Mutational Analysis of a Minibinder Against a DUF4351 Domain-Containing Protein

The target is a DUF4351 domain-containing protein from Polyangiaceae.

Target sequence: MMKGYEYQSDFAKKYVAQGRQEGERAILLRQLRARFGDLPDAAVARVEAAETAALERWAERVLSANTLADVLDEPS

Starting binder sequence: MSRREEAEEIIRRVIRIFLNIQYFVYYSLRRLIERNGGSEGGKRLLRRIMDFLFSIFLRIVRALKRALS

Predicted complex (target, then binder):
């Protein structure tokens, strides 16, 4: 399984990163709805605004968490 | 590292593998659909494939947690 960055031109890297982030949001929202039903508008807004690191953390949690809060909570 | 911590690490690694497979499949199929005009039938098929993968991954993770707990 590939991890980290591959050698690519700057343009190709930017295009791939934008497409990946968009895909991560779409997948995560669908998975959250599949597990937890209709989502609060605040939860949707958080996912729509999130950066890749947060999206990947939440995506890992959606497979193992029991509640929506368990997915989206961050330690403070 | 305790045995509980080792079990949690194994589960985390399995989840990371599933995540990478999921995104690879999504990205590859989405590009194919977009190259073919972005048909609605293709988009619906992609969604069904991703839902199927998620259901399998969820079942495996739950079974693994039960086995290692």
């Amino acid at each position: 399984m590939m991890k980290g960055y591959e050698y690519q031109s700057d343009f190709a890297k930017k295009y791939v990163a934008q497409g990946r982030q968009e895909g991560e949001r779409a997948i995560l929202l669908r998975q959250l709805r599949a597990r937890f039903g209709d989502l609060p508008d605040a939860a949707v807004a958080r996912v729509e605004a999130a950066e890749t690191a947060a999206l990947e953390r939440w995506a890992e949690r959606v497979l193992s968490a029991n509640t929506l809060a368990d997915v989206l909570d961050e330690p403070s | 590292m305790s045995r509980r911590e080792e079990a949690e690490e194994i589960i985390r690694r399995v989840i990371r593998i599933f995540l990478n497979i999921q995104y690879f499949v999504y990205y590859s199929l989405r590009r194919l659909i977009e190259r073919n005009g972005g048909s609605e039938g293709g988009k619906r098929l992609l969604r069904r494939i991703m839902d199927f993968l998620f259901s399998i991954f969820l079942r495996i993770v739950r079974a693994l947690k039960r086995a290692l707990s």

All structures and binding outcomes described here are computed predictions, not measurements.

Versus the starting design, the R47K variant is predicted to be the weaker binder. Arg47, in the binder's second helix, rests against the target's Arg30, placing like charges close together. Lysine keeps that charge and may pack less well, but the variant cannot be placed reliably on the target, so its contacts are unknown.

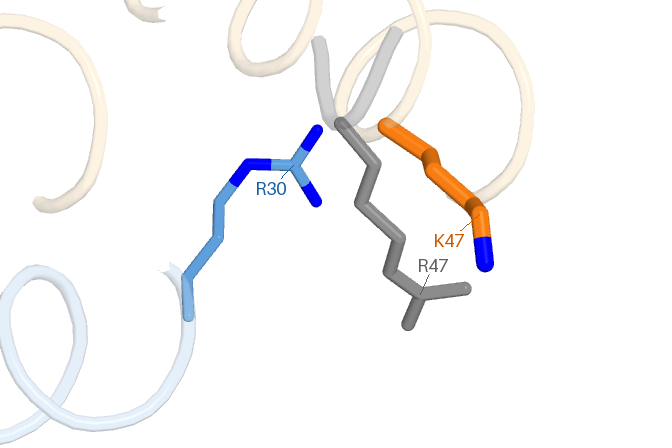
R47K beside target Arg30, with the old side chain in gray, the new one in orange and the target in blue. Throughout, dashed lines are the polar contacts of just the one model drawn; the text follows the consensus of the predictions, so the two can differ.

Binding after Y27N+F54W+F57L is predicted to be much weaker, and no dependable complex emerges. The binder's Tyr27 and Phe57 only graze the target, whereas its Phe54 lies against Gln31, Arg35, Val62 and Leu63. Tryptophan may be too bulky for that site, although the trial does not separate the three mutations.

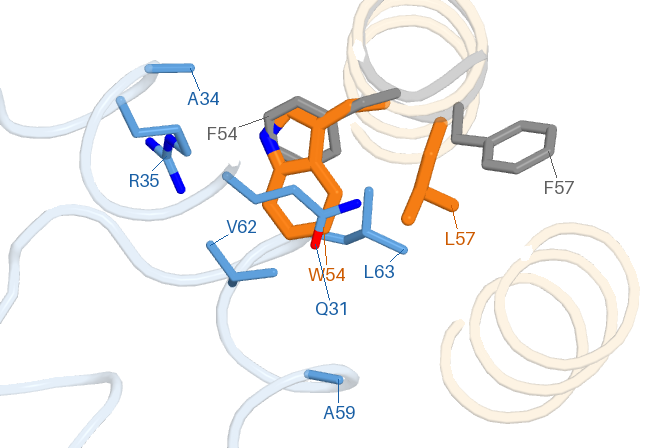
F54W and F57L, overlaid on the earlier pose, with target Gln31, Arg35, Val62 and Leu63.

Were the binder to take on Y23P+Y27Q, the expected result would be a large loss of binding. Tyr23, in its first helix, packs against the target's Glu24 and Ile27. Proline removes the ring and tends to disrupt helices, which may explain the uncertain binding geometry, though Gln27 could also contribute.

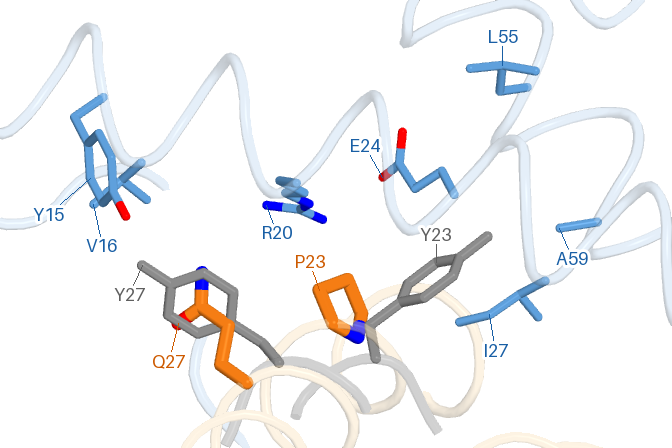
Y23P and Y27Q, overlaid on the earlier pose, with target Tyr15, Val16, Glu24 and Ile27.

Against the starting design, the Y23K+Y27F variant is predicted to be the stronger binder. Lys23 exchanges the tyrosine's packing for salt bridges to the target's Glu24 and Glu56. Where Tyr27 brushed target Tyr15 and Val16, Phe27 settles against Arg20 and Gly23, and the binder's Phe54 also reaches Ala34. Charge pairing and closer packing may both help, and the pair is carried forward.

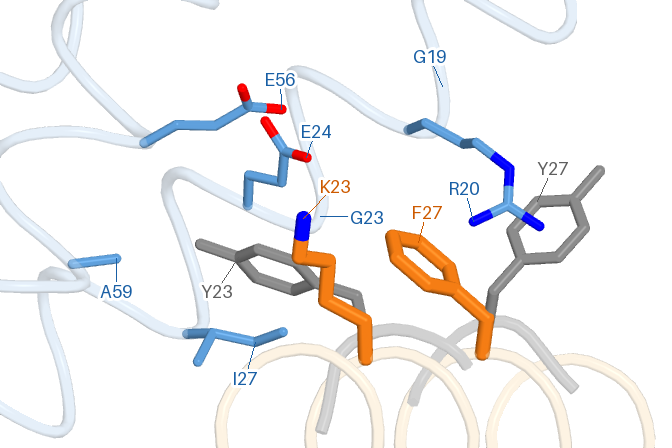
Y23K and Y27F with target Arg20, Gly23, Glu24 and Glu56.

Binding after Q22M is predicted to be much weaker than in the best design so far. Gln22, in the binder's first helix, hydrogen bonds to the target's Gln31. Methionine is similar in size but lacks the amide, and the variant finds no convincing position, suggesting that this polar contact helps align the binder.

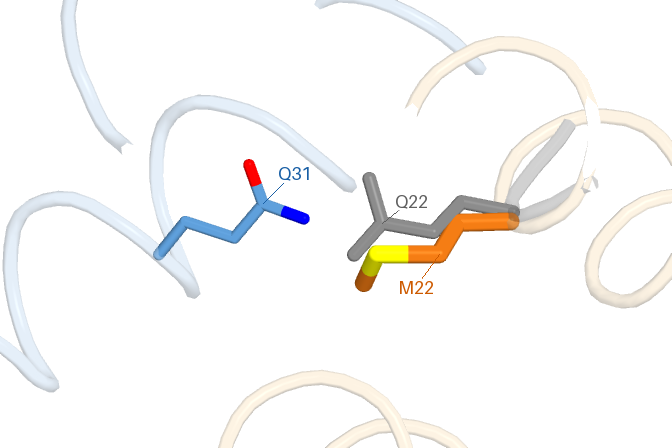
Q22M, overlaid on the earlier pose, with target Gln31.

Were the binder to take on K65L, the modelled result would be a large loss of binding, with an unresolved pose. Lys65, near the end of the second helix, lies against the target's Ser64 and hydrogen bonds to its backbone. Leucine cannot donate that bond, which may account for the loss.

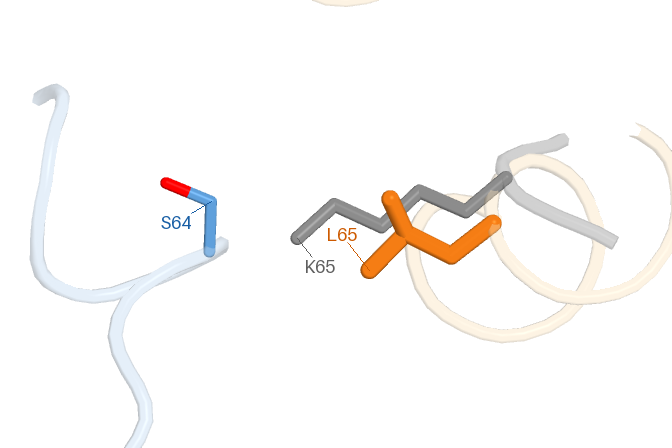
K65L, overlaid on the earlier pose, with target Ser64.

Versus the best design so far, the F54Y variant is predicted to be by far the weaker binder. The binder's Phe54 is surrounded by target Gln31, Ala34, Arg35, Val62 and Leu63. Tyrosine adds only a hydroxyl, yet the complex can no longer be modelled with confidence. The site probably lacks the room, or a hydrogen-bond partner, for that group.

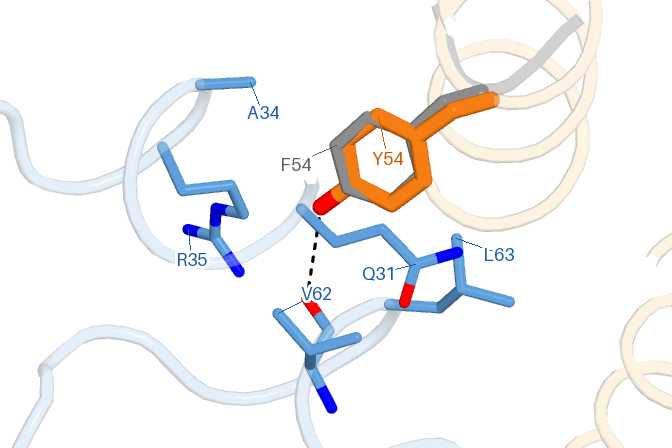
F54Y with target Gln31, Ala34, Arg35, Val62 and Leu63.

Binding after K23F is predicted to be much weaker. Phe23 packs against the target's Glu24 and Ile27, as the original tyrosine did, but gives up the lysine's salt bridges to Glu24 and Glu56. Because only this residue changes, the trial suggests that a positive charge suits this acidic patch better than an aromatic ring.

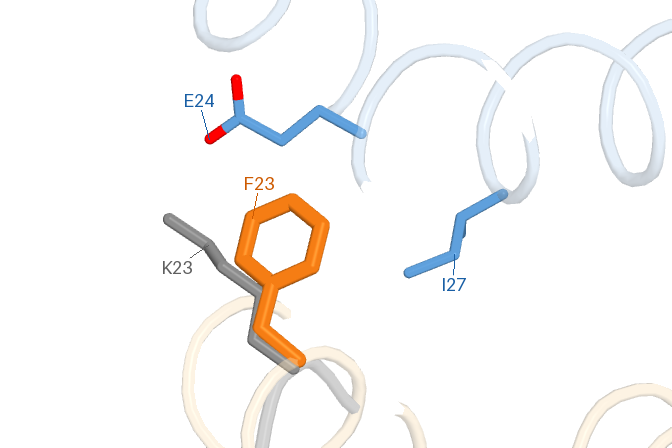
K23F with target Glu24 and Ile27, the earlier binder overlaid on the new pose.

Were the binder to take on R47L, the predicted result would be an improvement in binding. Leu47 still packs against the target's Arg30 but carries no charge to repel it, a relief that lysine could not offer. The binder's Met50 gains contact with target Ile27, while Phe27 loses Gly23 and Phe54 loses Ala34. R47L joins the best design so far.

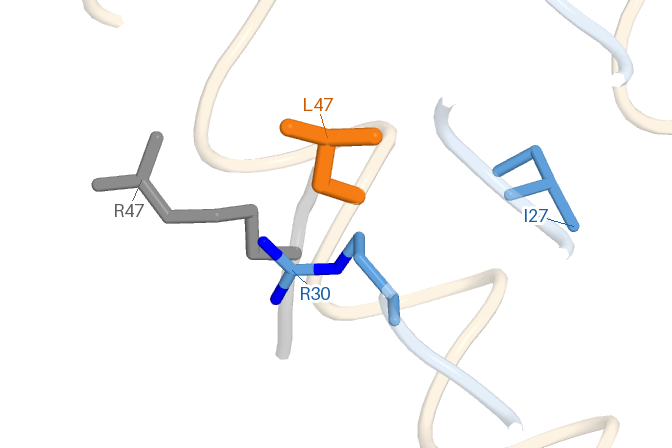
R47L with target Ile27 and Arg30.

Versus the best design so far, the I15K+M50N variant is predicted to be about as good a binder. Lys15, in the first helix, keeps the isoleucine's packing on target Glu60 and Leu63 and adds a hydrogen bond to Ser64. Asn50, in the second, only skims the Ile27 that methionine packed against. Neighboring contacts shift in both directions, so gains and losses may cancel. Neither mutation is retained here.

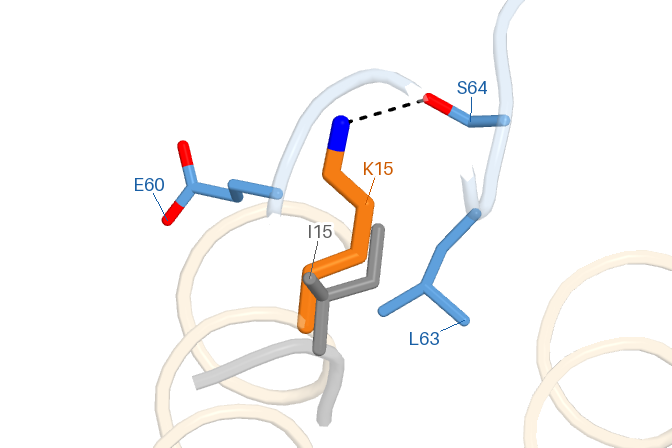
I15K with target Glu60, Leu63 and Ser64.

Binding after M50V+L58K is predicted to be much weaker, with no trustworthy pose. Valine shortens the side chain facing the target's Ile27, while lysine replaces a leucine lying against its Arg35 and Leu63. A positive charge beside that arginine is the likelier cause, since position 50 accepted asparagine, but neither mutation is tested alone.

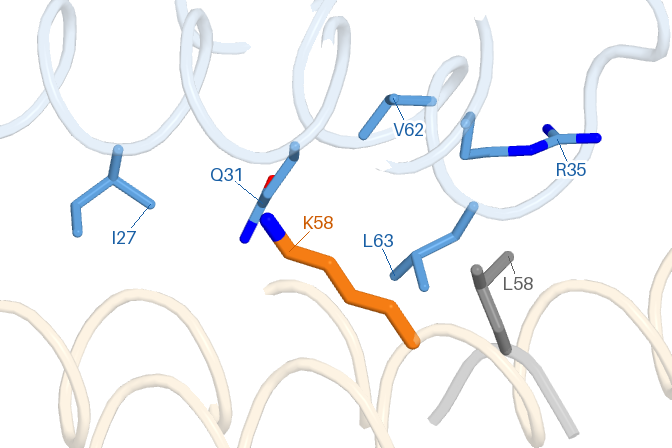
L58K, overlaid on the earlier pose, with target Arg35, Val62 and Leu63.

Were the binder to take on Q22M, now with Leu47 present, the expected result would again be a large loss of binding. The amide that bonds to the target's Gln31 is removed, and the binder's placement becomes uncertain as before. The gain at position 47 apparently cannot compensate.

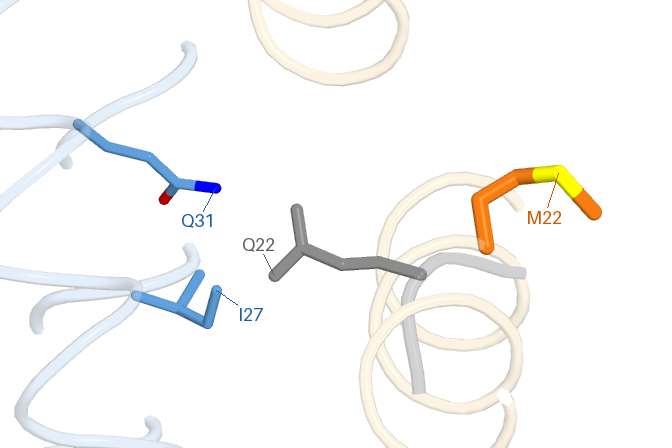
Q22M, overlaid on the earlier pose, with target Ile27 and Gln31.

Versus the best design so far, the Q22L+Y26M variant is predicted to be much the weaker binder. Leu22 cannot hydrogen bond to the target's Gln31, and Met26 replaces a ring that covers its Gly23 and Ile27. No reliable complex results. Losing Gln22 could be enough, so the trial says little about Tyr26 itself.

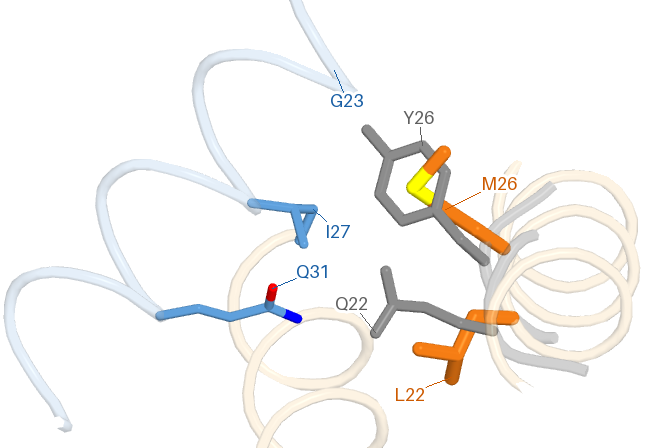
Q22L and Y26M, overlaid on the earlier pose, with target Gly23, Ile27 and Gln31.

Binding after R16H+Q22H+L58F is predicted to be much weaker, and the pose is doubtful. The binder gives up Arg16, which forms a salt bridge to target Glu60, and the glutamine that bonds to Gln31. It also presents a larger ring to Arg35 and Leu63. Histidine is polar, but shorter than arginine and shaped differently from glutamine. Any of these changes could be responsible.

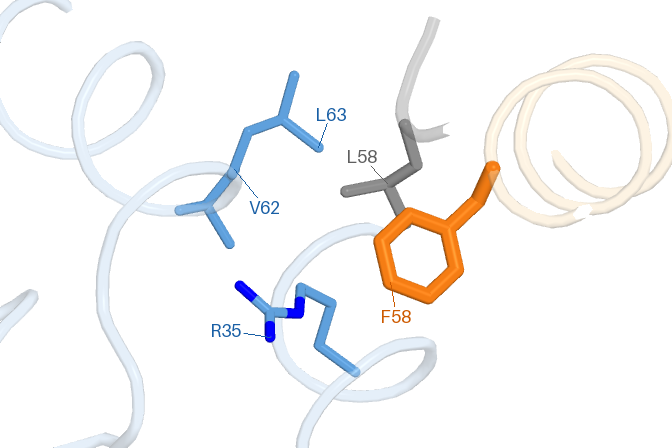
L58F with target Arg35, Val62 and Leu63.

Were the binder to take on R16Q+Q22K+F54M, the predicted result would be a large loss of binding. Gln16 has no charge to pair with the target's Glu60, Lys22 replaces the amide facing Gln31, and flexible Met54 replaces the ring against Val62 and Leu63. With no well-defined complex, their separate effects remain unknown.

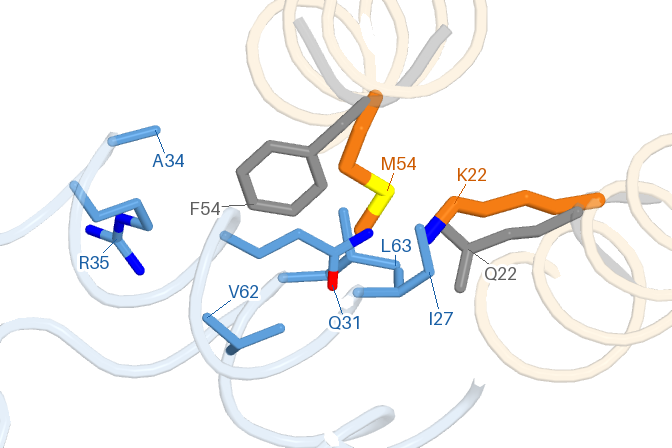
Q22K and F54M, overlaid on the earlier pose, with target Gln31, Arg35, Val62 and Leu63.

Versus the best design so far, the I15K+R48E+R62A variant is predicted to be the stronger binder. Lys15 again hydrogen bonds to the target's Ser64 while packing on Glu60 and Leu63, although the binder's Lys65 no longer packs on Ser64. Ala62 removes a positive charge near target Arg35, and position 48 makes no lasting contact before or after. Since I15K brought no net gain alongside M50N, reduced repulsion from the second helix is a plausible contributor, though it is not isolated. All three mutations are carried forward.

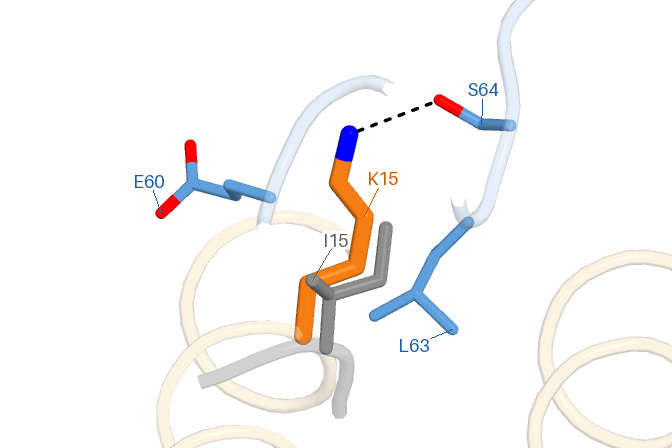
I15K with target Glu60, Leu63 and Ser64.

Binding after M50I is predicted to be about the same. The shorter, branched isoleucine only grazes the target's Ile27 and Gln31, while the binder's Arg30 gains a hydrogen bond to the backbone of target Gly19. Close packing at position 50 therefore seems dispensable. The best design so far keeps Met50.

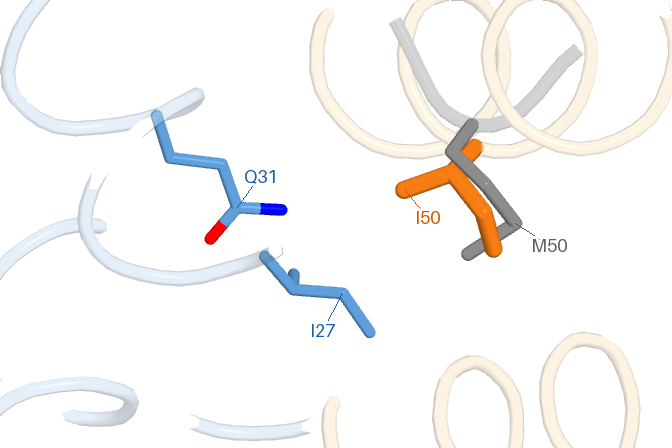
M50I with target Ile27 and Gln31.

Were the binder to take on K15I+L47D, the expected result would be essentially no change in binding. Ile15 keeps the packing on target Glu60 and Leu63 but loses the hydrogen bond to Ser64, whereas Asp47 adds a salt bridge to target Arg30. The binder's Gln22 gains packing on Ile27 and Lys65 on Ser64, while Met50 loses Ile27. These changes may offset one another, and the pair is not adopted.

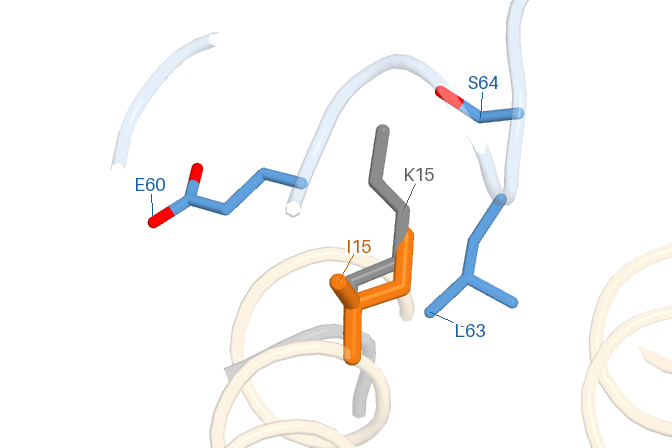
K15I with target Glu60, Leu63 and Ser64.

The best design overall carries I15K+Y23K+Y27F+R47L+R48E+R62A. It is predicted to bind far better than the starting design, and its interface is modelled with confidence.

Final binder sequence: MSRREEAEEIIRRVKRIFLNIQKFVYFSLRRLIERNGGSEGGKRLLLEIMDFLFSIFLRIVAALKRALS

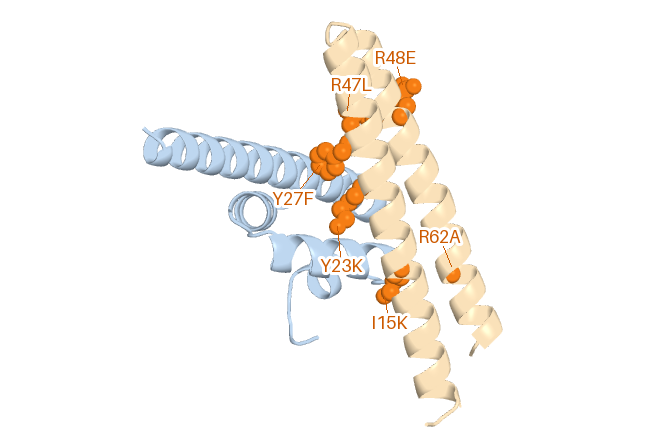
The final complex, with the target in pale blue, the binder in pale orange and the side chains that differ from the start as orange spheres.

The predictions favor a binder with a nonpolar core and charges matched to the target on either side. Phe54, Leu58 and Val61 gather around the target's Leu63, while Leu19 covers Ala59, Tyr26 covers Gly23 and Ile27, and Phe27 meets Arg20. Position 54 appears to need phenylalanine, with even tyrosine disfavored. Gln22 is best kept for its hydrogen bond to target Gln31, since every variant replacing it fares far worse in the models. Lysine is also preferred to leucine at position 65, although its contact with Ser64 is absent from the final model.

On the first helix, the predictions favor positive side chains facing the target's acidic residues, with Lys23 at Glu56 and, on less direct evidence, Arg16 at Glu60. On the second, they favor neutral or acidic side chains near the target's arginines: leucine or aspartate at 47 and Asp51 beside Arg30, and alanine at 62 near Arg35. Positions 15 and 50 appear more permissive. The features to avoid are positive charge facing Arg30 or Arg35, a ring in place of Lys23, extra bulk or polarity at position 54, and probably proline within the first helix.